# Fitting a nanobody to a charged helical surface

A protein surface rich in lysine, arginine, aspartate and glutamate poses an awkward chemical problem. Its charged groups are comfortable in water, so a binder that covers them has to replace the interactions it takes away. Opposite charges sit close together, and the few greasy patches lie in between.

The site on our target, a DUF86 domain-containing protein, is a mostly helical surface of this kind, and the binder is a 122-residue nanobody. All structures and binding outcomes here are computed predictions, with nothing measured at the bench.

The target sequence: MKKDSIYVGHIVDAADLIRKYIQGISQEQFEGNTLVRDGVVRQIEIIGEATRAISDEFKDKHQDIPWHKIVGMRNRLIHEYIDVDEAEVYRTAKNDIPKLKEDLLRMVR

The starting nanobody: EVQLVESGGGVVQPGGSLRLSCAASGFSLSRYGNYWYRQAAGIERELIASITMLDMTSYVDSVKGRFTISRDNSENTMYLQMNSLRAEDTGLYYCAAGDIYDDDDDEPKLYWGQGTLVTVSS

Residues are numbered sequentially along each chain, without an antibody numbering scheme. In each round, a script mutates the parent sequence, meaning the best design so far. The mutations fall in the nanobody's three binding loops, CDR1, CDR2 and CDR3.

## Around the three loops

Round 1 tests D55R/Y101K, and the variant is predicted to bind less strongly than the parent sequence. In the parent, binder Asp55 forms a salt bridge with target Lys69, while binder Tyr101 rests against target Tyr90, Lys94 and Asn95. The variant has no reliable pose, but each mutation puts a positive charge near a lysine, so repulsion is a reasonable guess.

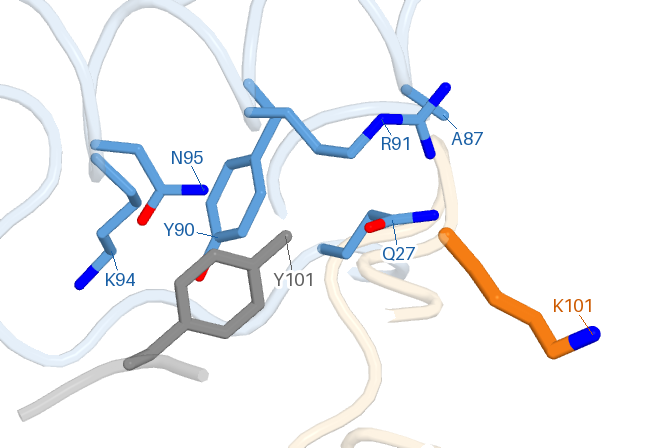
Y101K, overlaid on the parent's pose near target Tyr90, Lys94 and Asn95, with the old side chain in gray, the new one in orange and target residues in blue. In every panel, a dashed line is a polar contact in that particular model; a bond that most other predictions lack is treated as absent in the text.

In round 2, T57I/Y101F probably lowers affinity, according to the model. Binder Thr57 has a backbone hydrogen bond to target Lys99, which isoleucine could in principle keep. Both mutations remove a hydroxyl, but without a dependable pose the cause stays open.

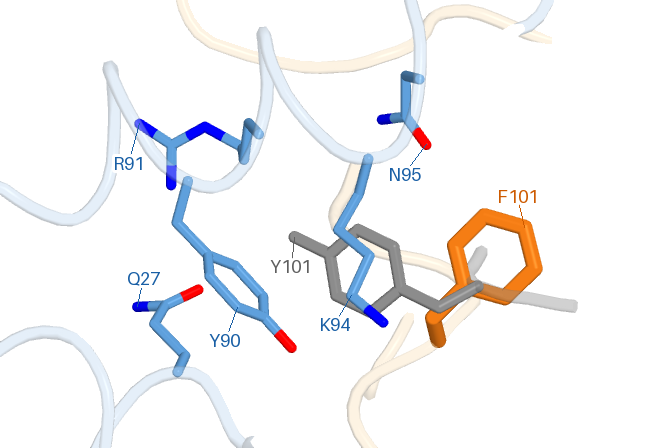
Y101F, overlaid on the parent's pose beside target Tyr90, Lys94 and Asn95.

The short version for round 3, I100Y/P108S: worse predicted binding. Binder Ile100 only grazes target Asn95, and binder Pro108 has no lasting contact, so the contacts explain little. The variant's placement is uncertain, and a change in the shape of CDR3 is one possibility.

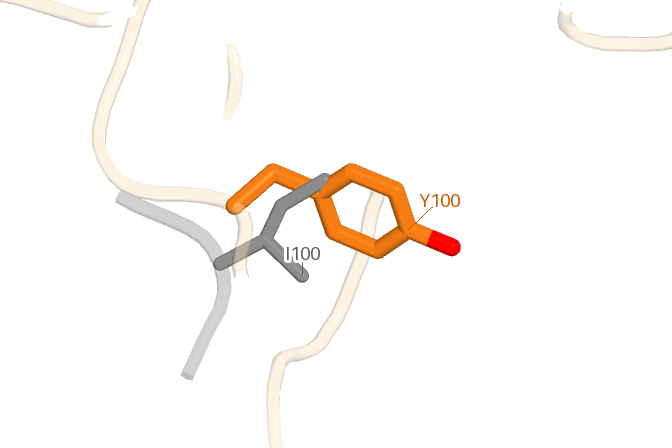
I100Y, with no target residue near enough to draw.

Round 4 brings Y32I/D99G, which is expected to bind worse. Binder Tyr32 and Asp99 both lie against target Arg91. No clear pose emerges, though losing an aromatic ring and an acidic side chain plausibly leaves that arginine with less support.

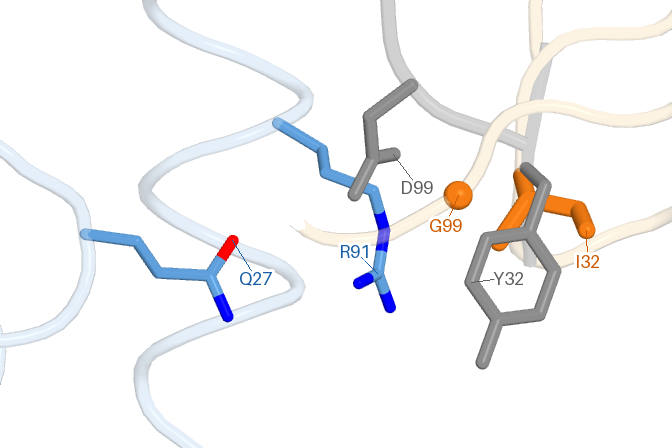
Y32I/D99G, overlaid on the parent's pose with target Gln27 and Arg91.

In round 5, S58G performs worse than the parent sequence in the prediction. Binder Ser58 only brushes target Lys99, so there is little contact to lose. Glycine may make CDR2 more flexible, but the modelled complex is too uncertain to confirm it.

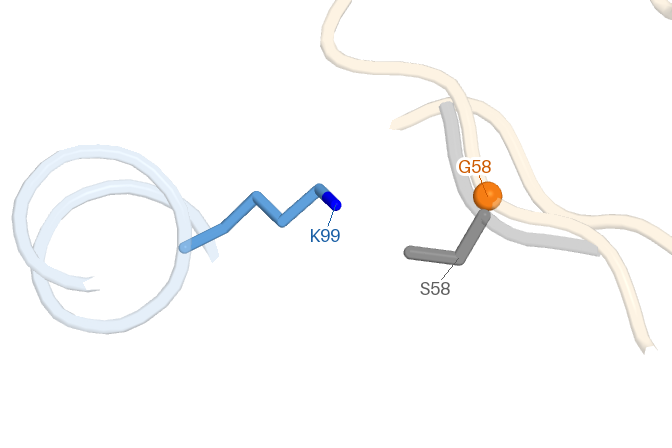
S58G, overlaid on the parent's pose next to target Lys99.

Round 6 assesses Y32F/D103I, and computed binding is weaker. Phenylalanine retains the ring that meets target Arg91 but drops the hydroxyl, while isoleucine cannot make the salt bridge from binder Asp103 to target Lys94. Either loss could matter, and the variant has no settled pose to inspect.

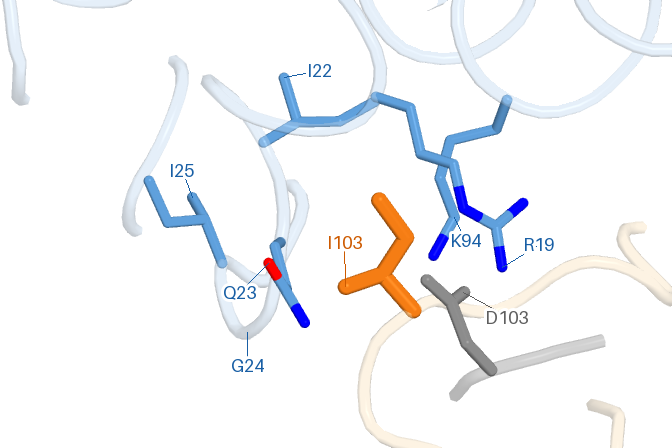
D103I, with target residues including Ile22, Gln23 and Lys94.

## The nonpolar side chains of CDR2

Per the model, round 7's L54D probably reduces affinity. Binder Leu54 nestles against target Lys69, Met73 and Asp96, with a backbone hydrogen bond to that aspartate. The model cannot place the variant with confidence, but a carboxylate here would give up greasy contact and sit near another acid.

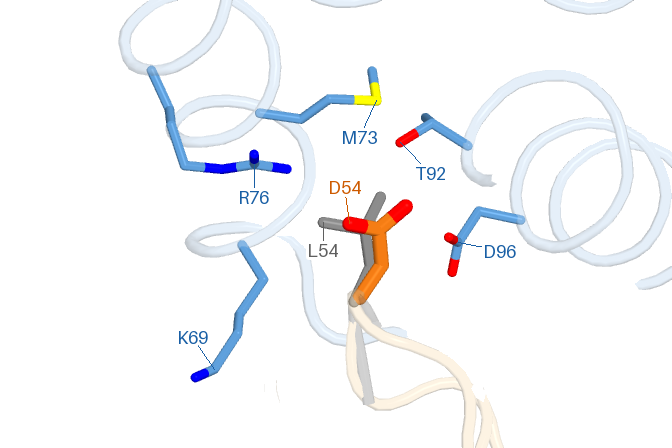
L54D, overlaid on the parent's pose among target Lys69, Met73 and Asp96.

For M53T in round 8, the short answer is that binding is predicted to weaken. Binder Met53 lies along target Arg91 and Thr92. Short, branched threonine may not reach as far, although the variant's geometry is unresolved.

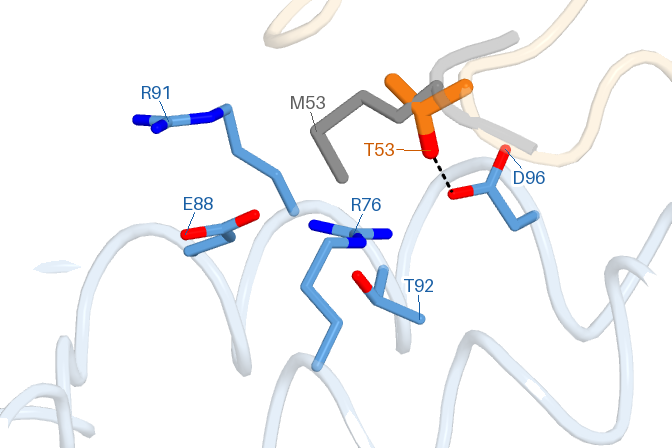
M53T, near target Glu88, Arg91 and Thr92.

Round 9 tries L54K, which is modelled to bind worse, again without a trustworthy pose. Lysine might pair with target Asp96, but it would also approach target Lys69. Since both charges fare poorly at binder position 54, leucine's nonpolar packing is probably what suits this spot.

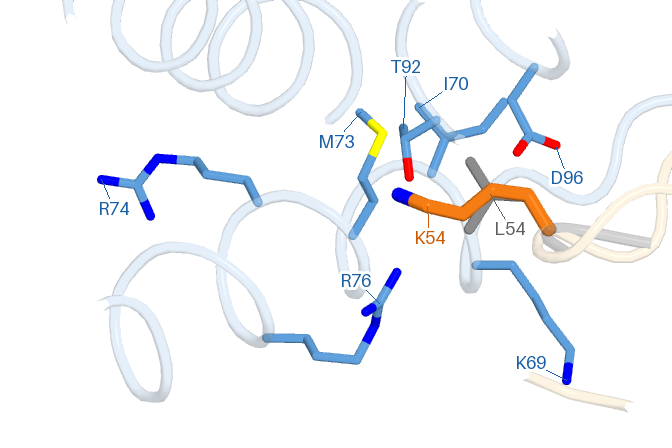
L54K, overlaid on the parent's pose among target Lys69, Met73 and Asp96.

In round 10, R31N/M56L is predicted to perform worse than the parent sequence. Binder Arg31 makes a salt bridge with target Glu88 and a backbone hydrogen bond to target Arg91, while binder Met56 touches target Pro66, Asp96, Lys99 and Leu100. Asparagine cannot keep the salt bridge, but with two mutations and no firm pose, the blame cannot be assigned.

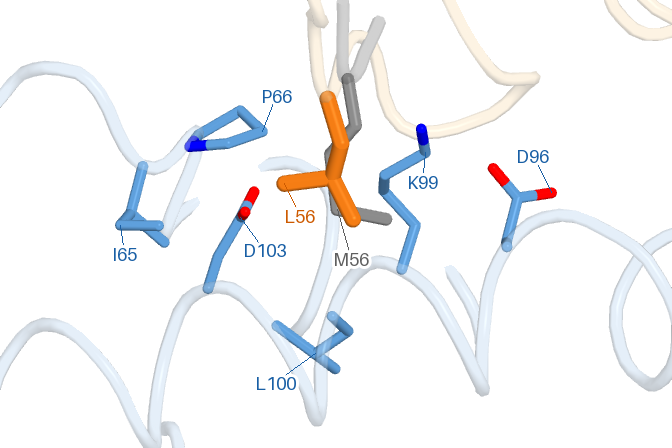
M56L, beside target Pro66, Asp96, Lys99 and Leu100.

## Along the target helix from Tyr90 to Arg106

Round 11 tests S58R, and the variant is predicted to bind more strongly than the parent sequence. Where serine hardly reaches target Lys99, arginine packs against it and hydrogen bonds to its backbone. It also forms salt bridges with target Glu102 and Asp103, which apparently outweigh the nearby positive charge of target Arg106.

Elsewhere, binder Thr52 gains contact with target Asn95 and Lys99, and binder Thr57 loses its backbone hydrogen bond. S58R is carried forward.

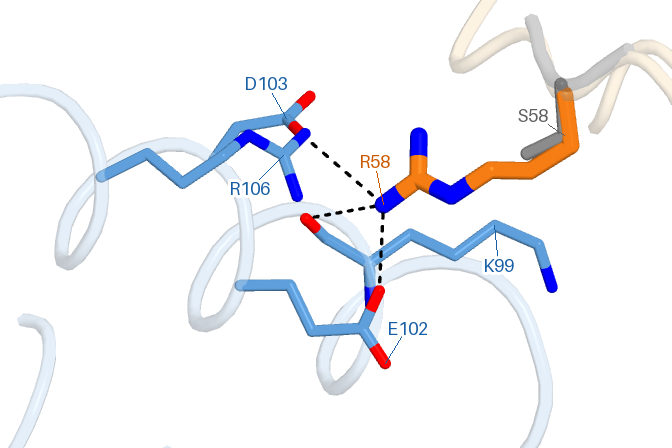
S58R, with target Lys99, Glu102, Asp103 and Arg106.

According to the model, M56L/I100R in round 12 probably boosts affinity by a wide margin. The contacts do not explain it: binder Leu56 touches target Pro66, Lys99 and Leu100 just as methionine does in this parent, and binder Arg100 still only skims target Asn95.

Leucine has less flexibility to lose on binding, and arginine offsets some of CDR3's negative charge, but neither mutation is tested alone. Both join the parent sequence.

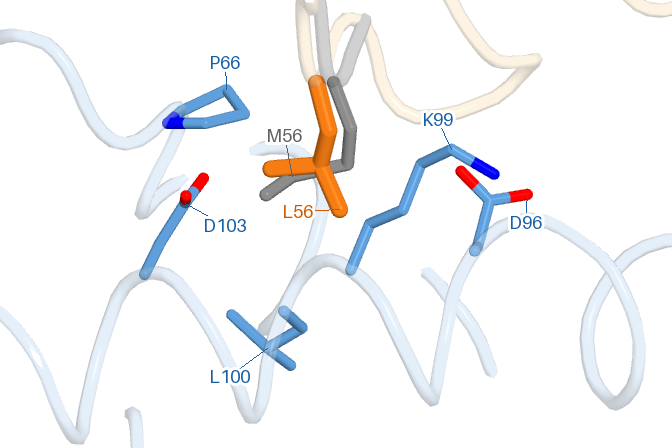
M56L, near target Pro66, Lys99 and Leu100.

The short version for round 13, Y101D: binding is expected to be much worse. The binder's tyrosine spreads across target Tyr90, Arg91, Lys94 and Asn95, whereas aspartate reaches only Lys94. It forms a salt bridge there, but binder Asp103 loses its own bridge to that lysine, and binder Thr52 loses contact with target Asn95. The variant seems to surrender broad packing merely to exchange one ion pair for another.

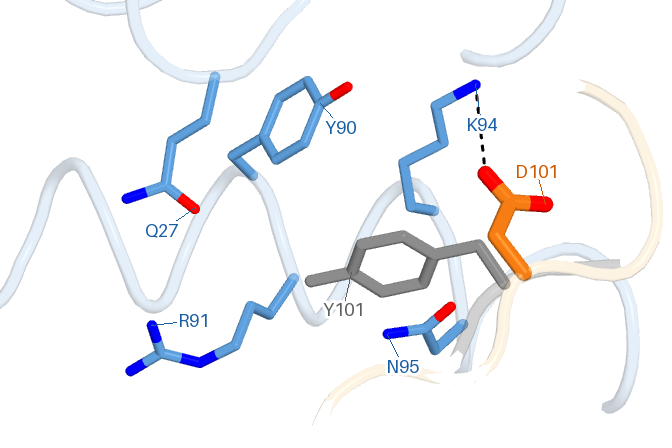
Y101D, with target Tyr90, Arg91, Lys94 and Asn95.

Round 14 brings R31T/M53L, which is expected to bind far worse. In this parent, binder Arg31 bridges to both Asp85 and Glu88 of the target, and binder Met53 leans on target Arg91. Threonine can replace neither salt bridge, though the leucine may also contribute, and no convincing pose is found.

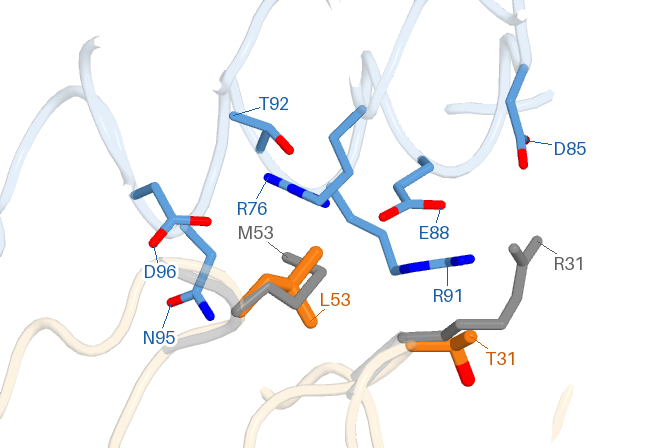
R31T/M53L, overlaid on the parent's pose near target Asp85, Glu88 and Arg91.

## The patch around target Pro66 and Asp96

In round 15, D55E/L56F performs better than the parent sequence in the prediction. Binder Glu55 keeps the salt bridge to target Lys69 while giving up contact with target Pro66. Binder Phe56 retains target Pro66, Lys99 and Leu100 and adds Ile70 and Asp96.

The larger ring plausibly fills this partly greasy patch more fully, although its effect cannot be separated from the glutamate's. Both mutations are kept.

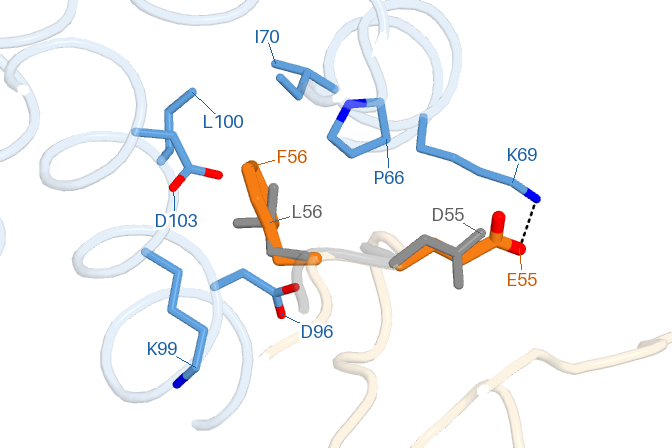
D55E/L56F, with target Pro66, Lys69, Ile70, Asp96, Lys99 and Leu100.

Round 16 assesses T52L/L54I, and computed binding is far weaker. Binder Thr52 sits against target Asn95, Asp96 and Lys99 and hydrogen bonds to Asp96, which a leucine side chain cannot do. Isoleucine at binder position 54 stays nonpolar but branches closer to the backbone, perhaps disturbing the fit against target Met73. With no reliable pose, both ideas remain inferences.

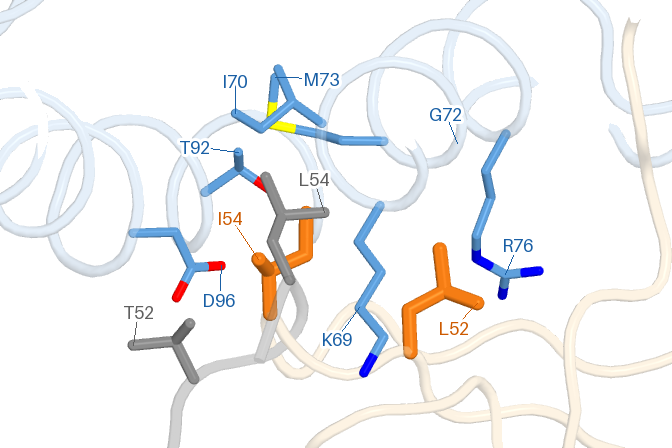
T52L/L54I, near target Lys69, Met73, Thr92 and Asp96.

## The flanks at target Arg91 and Glu102

Per the model, round 17's Y32P/R58D probably cuts affinity sharply. Proline nearly loses the contact that binder Tyr32 makes with target Arg91. Binder Asp58 pairs with target Lys99, but arginine's bridges to target Glu102 and Asp103 are gone, along with its hydrogen bond.

Binder Thr52, Met53 and Phe56 also lose packing against target Asp96, Arg91 and Ile70, respectively. A new salt bridge from binder Asp99 to target Arg91 and a hydrogen bond from binder Tyr101 to target Gln27 evidently do not compensate.

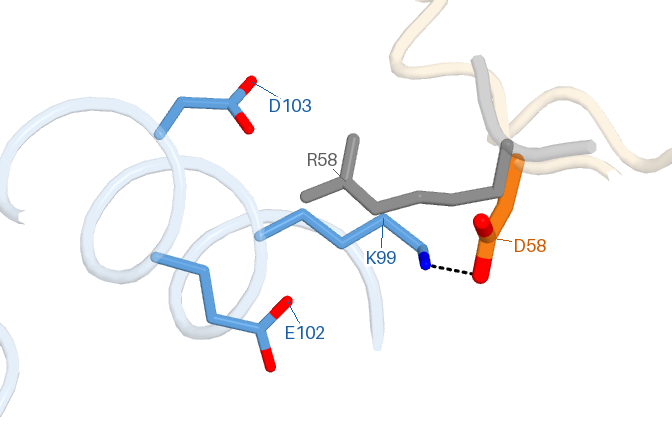
R58D, with target Lys99, Glu102 and Asp103.

For M53R/E55Q in round 18, the short answer is that binding is predicted to be far weaker. Neutral glutamine cannot maintain the salt bridge to target Lys69, and arginine brings positive charge to a position that touches target Arg91. The pose is too uncertain to show which matters more.

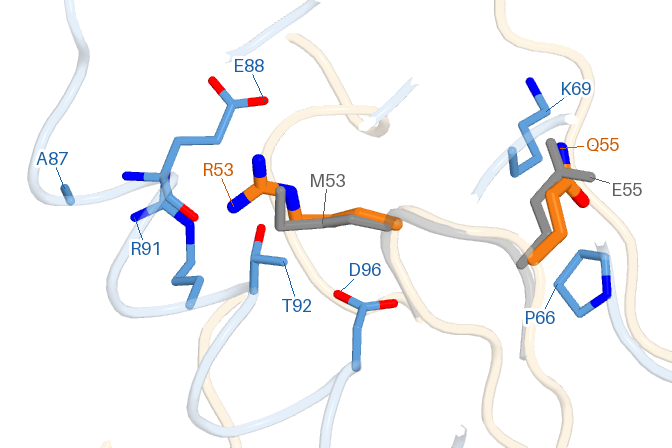
M53R/E55Q, overlaid on the parent's pose near target Lys69, Glu88 and Arg91.

Round 19 tries M53R/R58D, which is modelled to bind far worse. The pose shifts, and binder Arg53 packs against target Glu88 and Arg91, forms a salt bridge with Glu88, and hydrogen bonds to that residue's backbone and to target Thr92. It also ends up near the like charge of target Arg76.

Binder Asp58 again swaps the target's acidic pair for Lys99, while binder Thr52 and Phe56 lose packing against target Asp96 and Ile70. New contacts at one position can evidently come with a poorer interface overall.

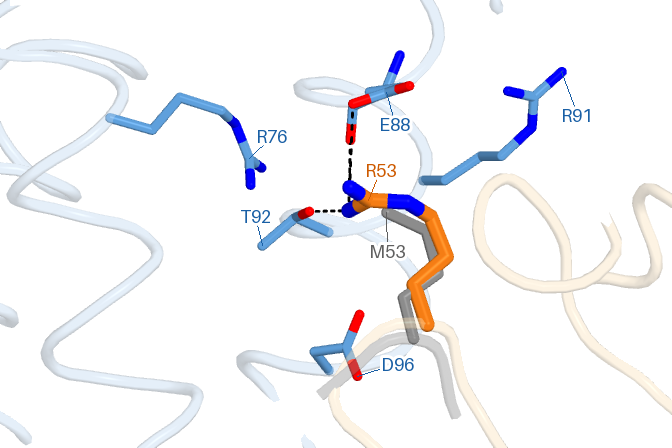
M53R, with target Arg76, Glu88, Arg91 and Thr92.

## The whole interface

The best design is the one from round 15. It carries D55E/M56F/S58R/I100R relative to the start, has a confidently modelled interface, and is predicted to bind far better than the starting nanobody.

Its sequence: EVQLVESGGGVVQPGGSLRLSCAASGFSLSRYGNYWYRQAAGIERELIASITMLEFTRYVDSVKGRFTISRDNSENTMYLQMNSLRAEDTGLYYCAAGDRYDDDDDEPKLYWGQGTLVTVSS

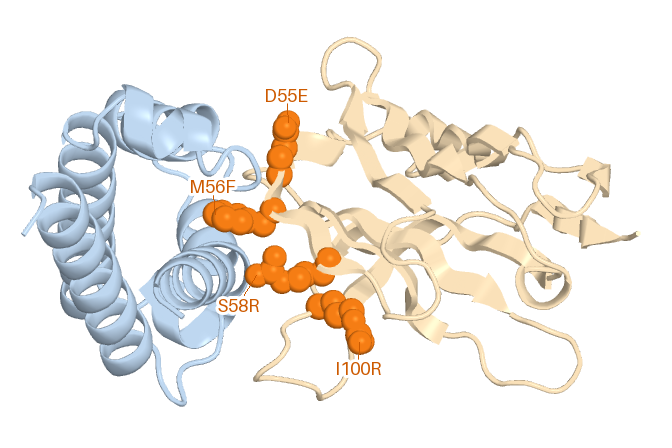
The final complex, with the target in pale blue, the binder in pale orange and the side chains that differ from the start as orange spheres.

The predictions favor a CDR2 with a nonpolar center: binder Met53 against target Arg91, Leu54 against target Met73, and Phe56 over target Pro66, Ile70 and Leu100. Beside them, binder Thr52 offers a small polar partner for target Asp96. From the other loops, binder Tyr32 and Tyr101 lay aromatic rings against the target's surface around Arg91 and Lys94.

Around that packing, the predictions favor charges matched to their local partners. Binder Arg58 reaches target Glu102 and Asp103, and binder Arg31 meets target Asp85 and Glu88, while acids at binder positions 55 and 103 pair with target Lys69 and Lys94. Binder Arg100 belongs to the best design, but its role is unexplained.

The clearest warnings come from single mutations in the binder: avoid either charge at 54, threonine at 53, glycine at 58 and aspartate at 101. Preferences elsewhere rest on paired mutations and are less certain. On this surface, the model favors salt bridges that are added while the existing packing stays intact.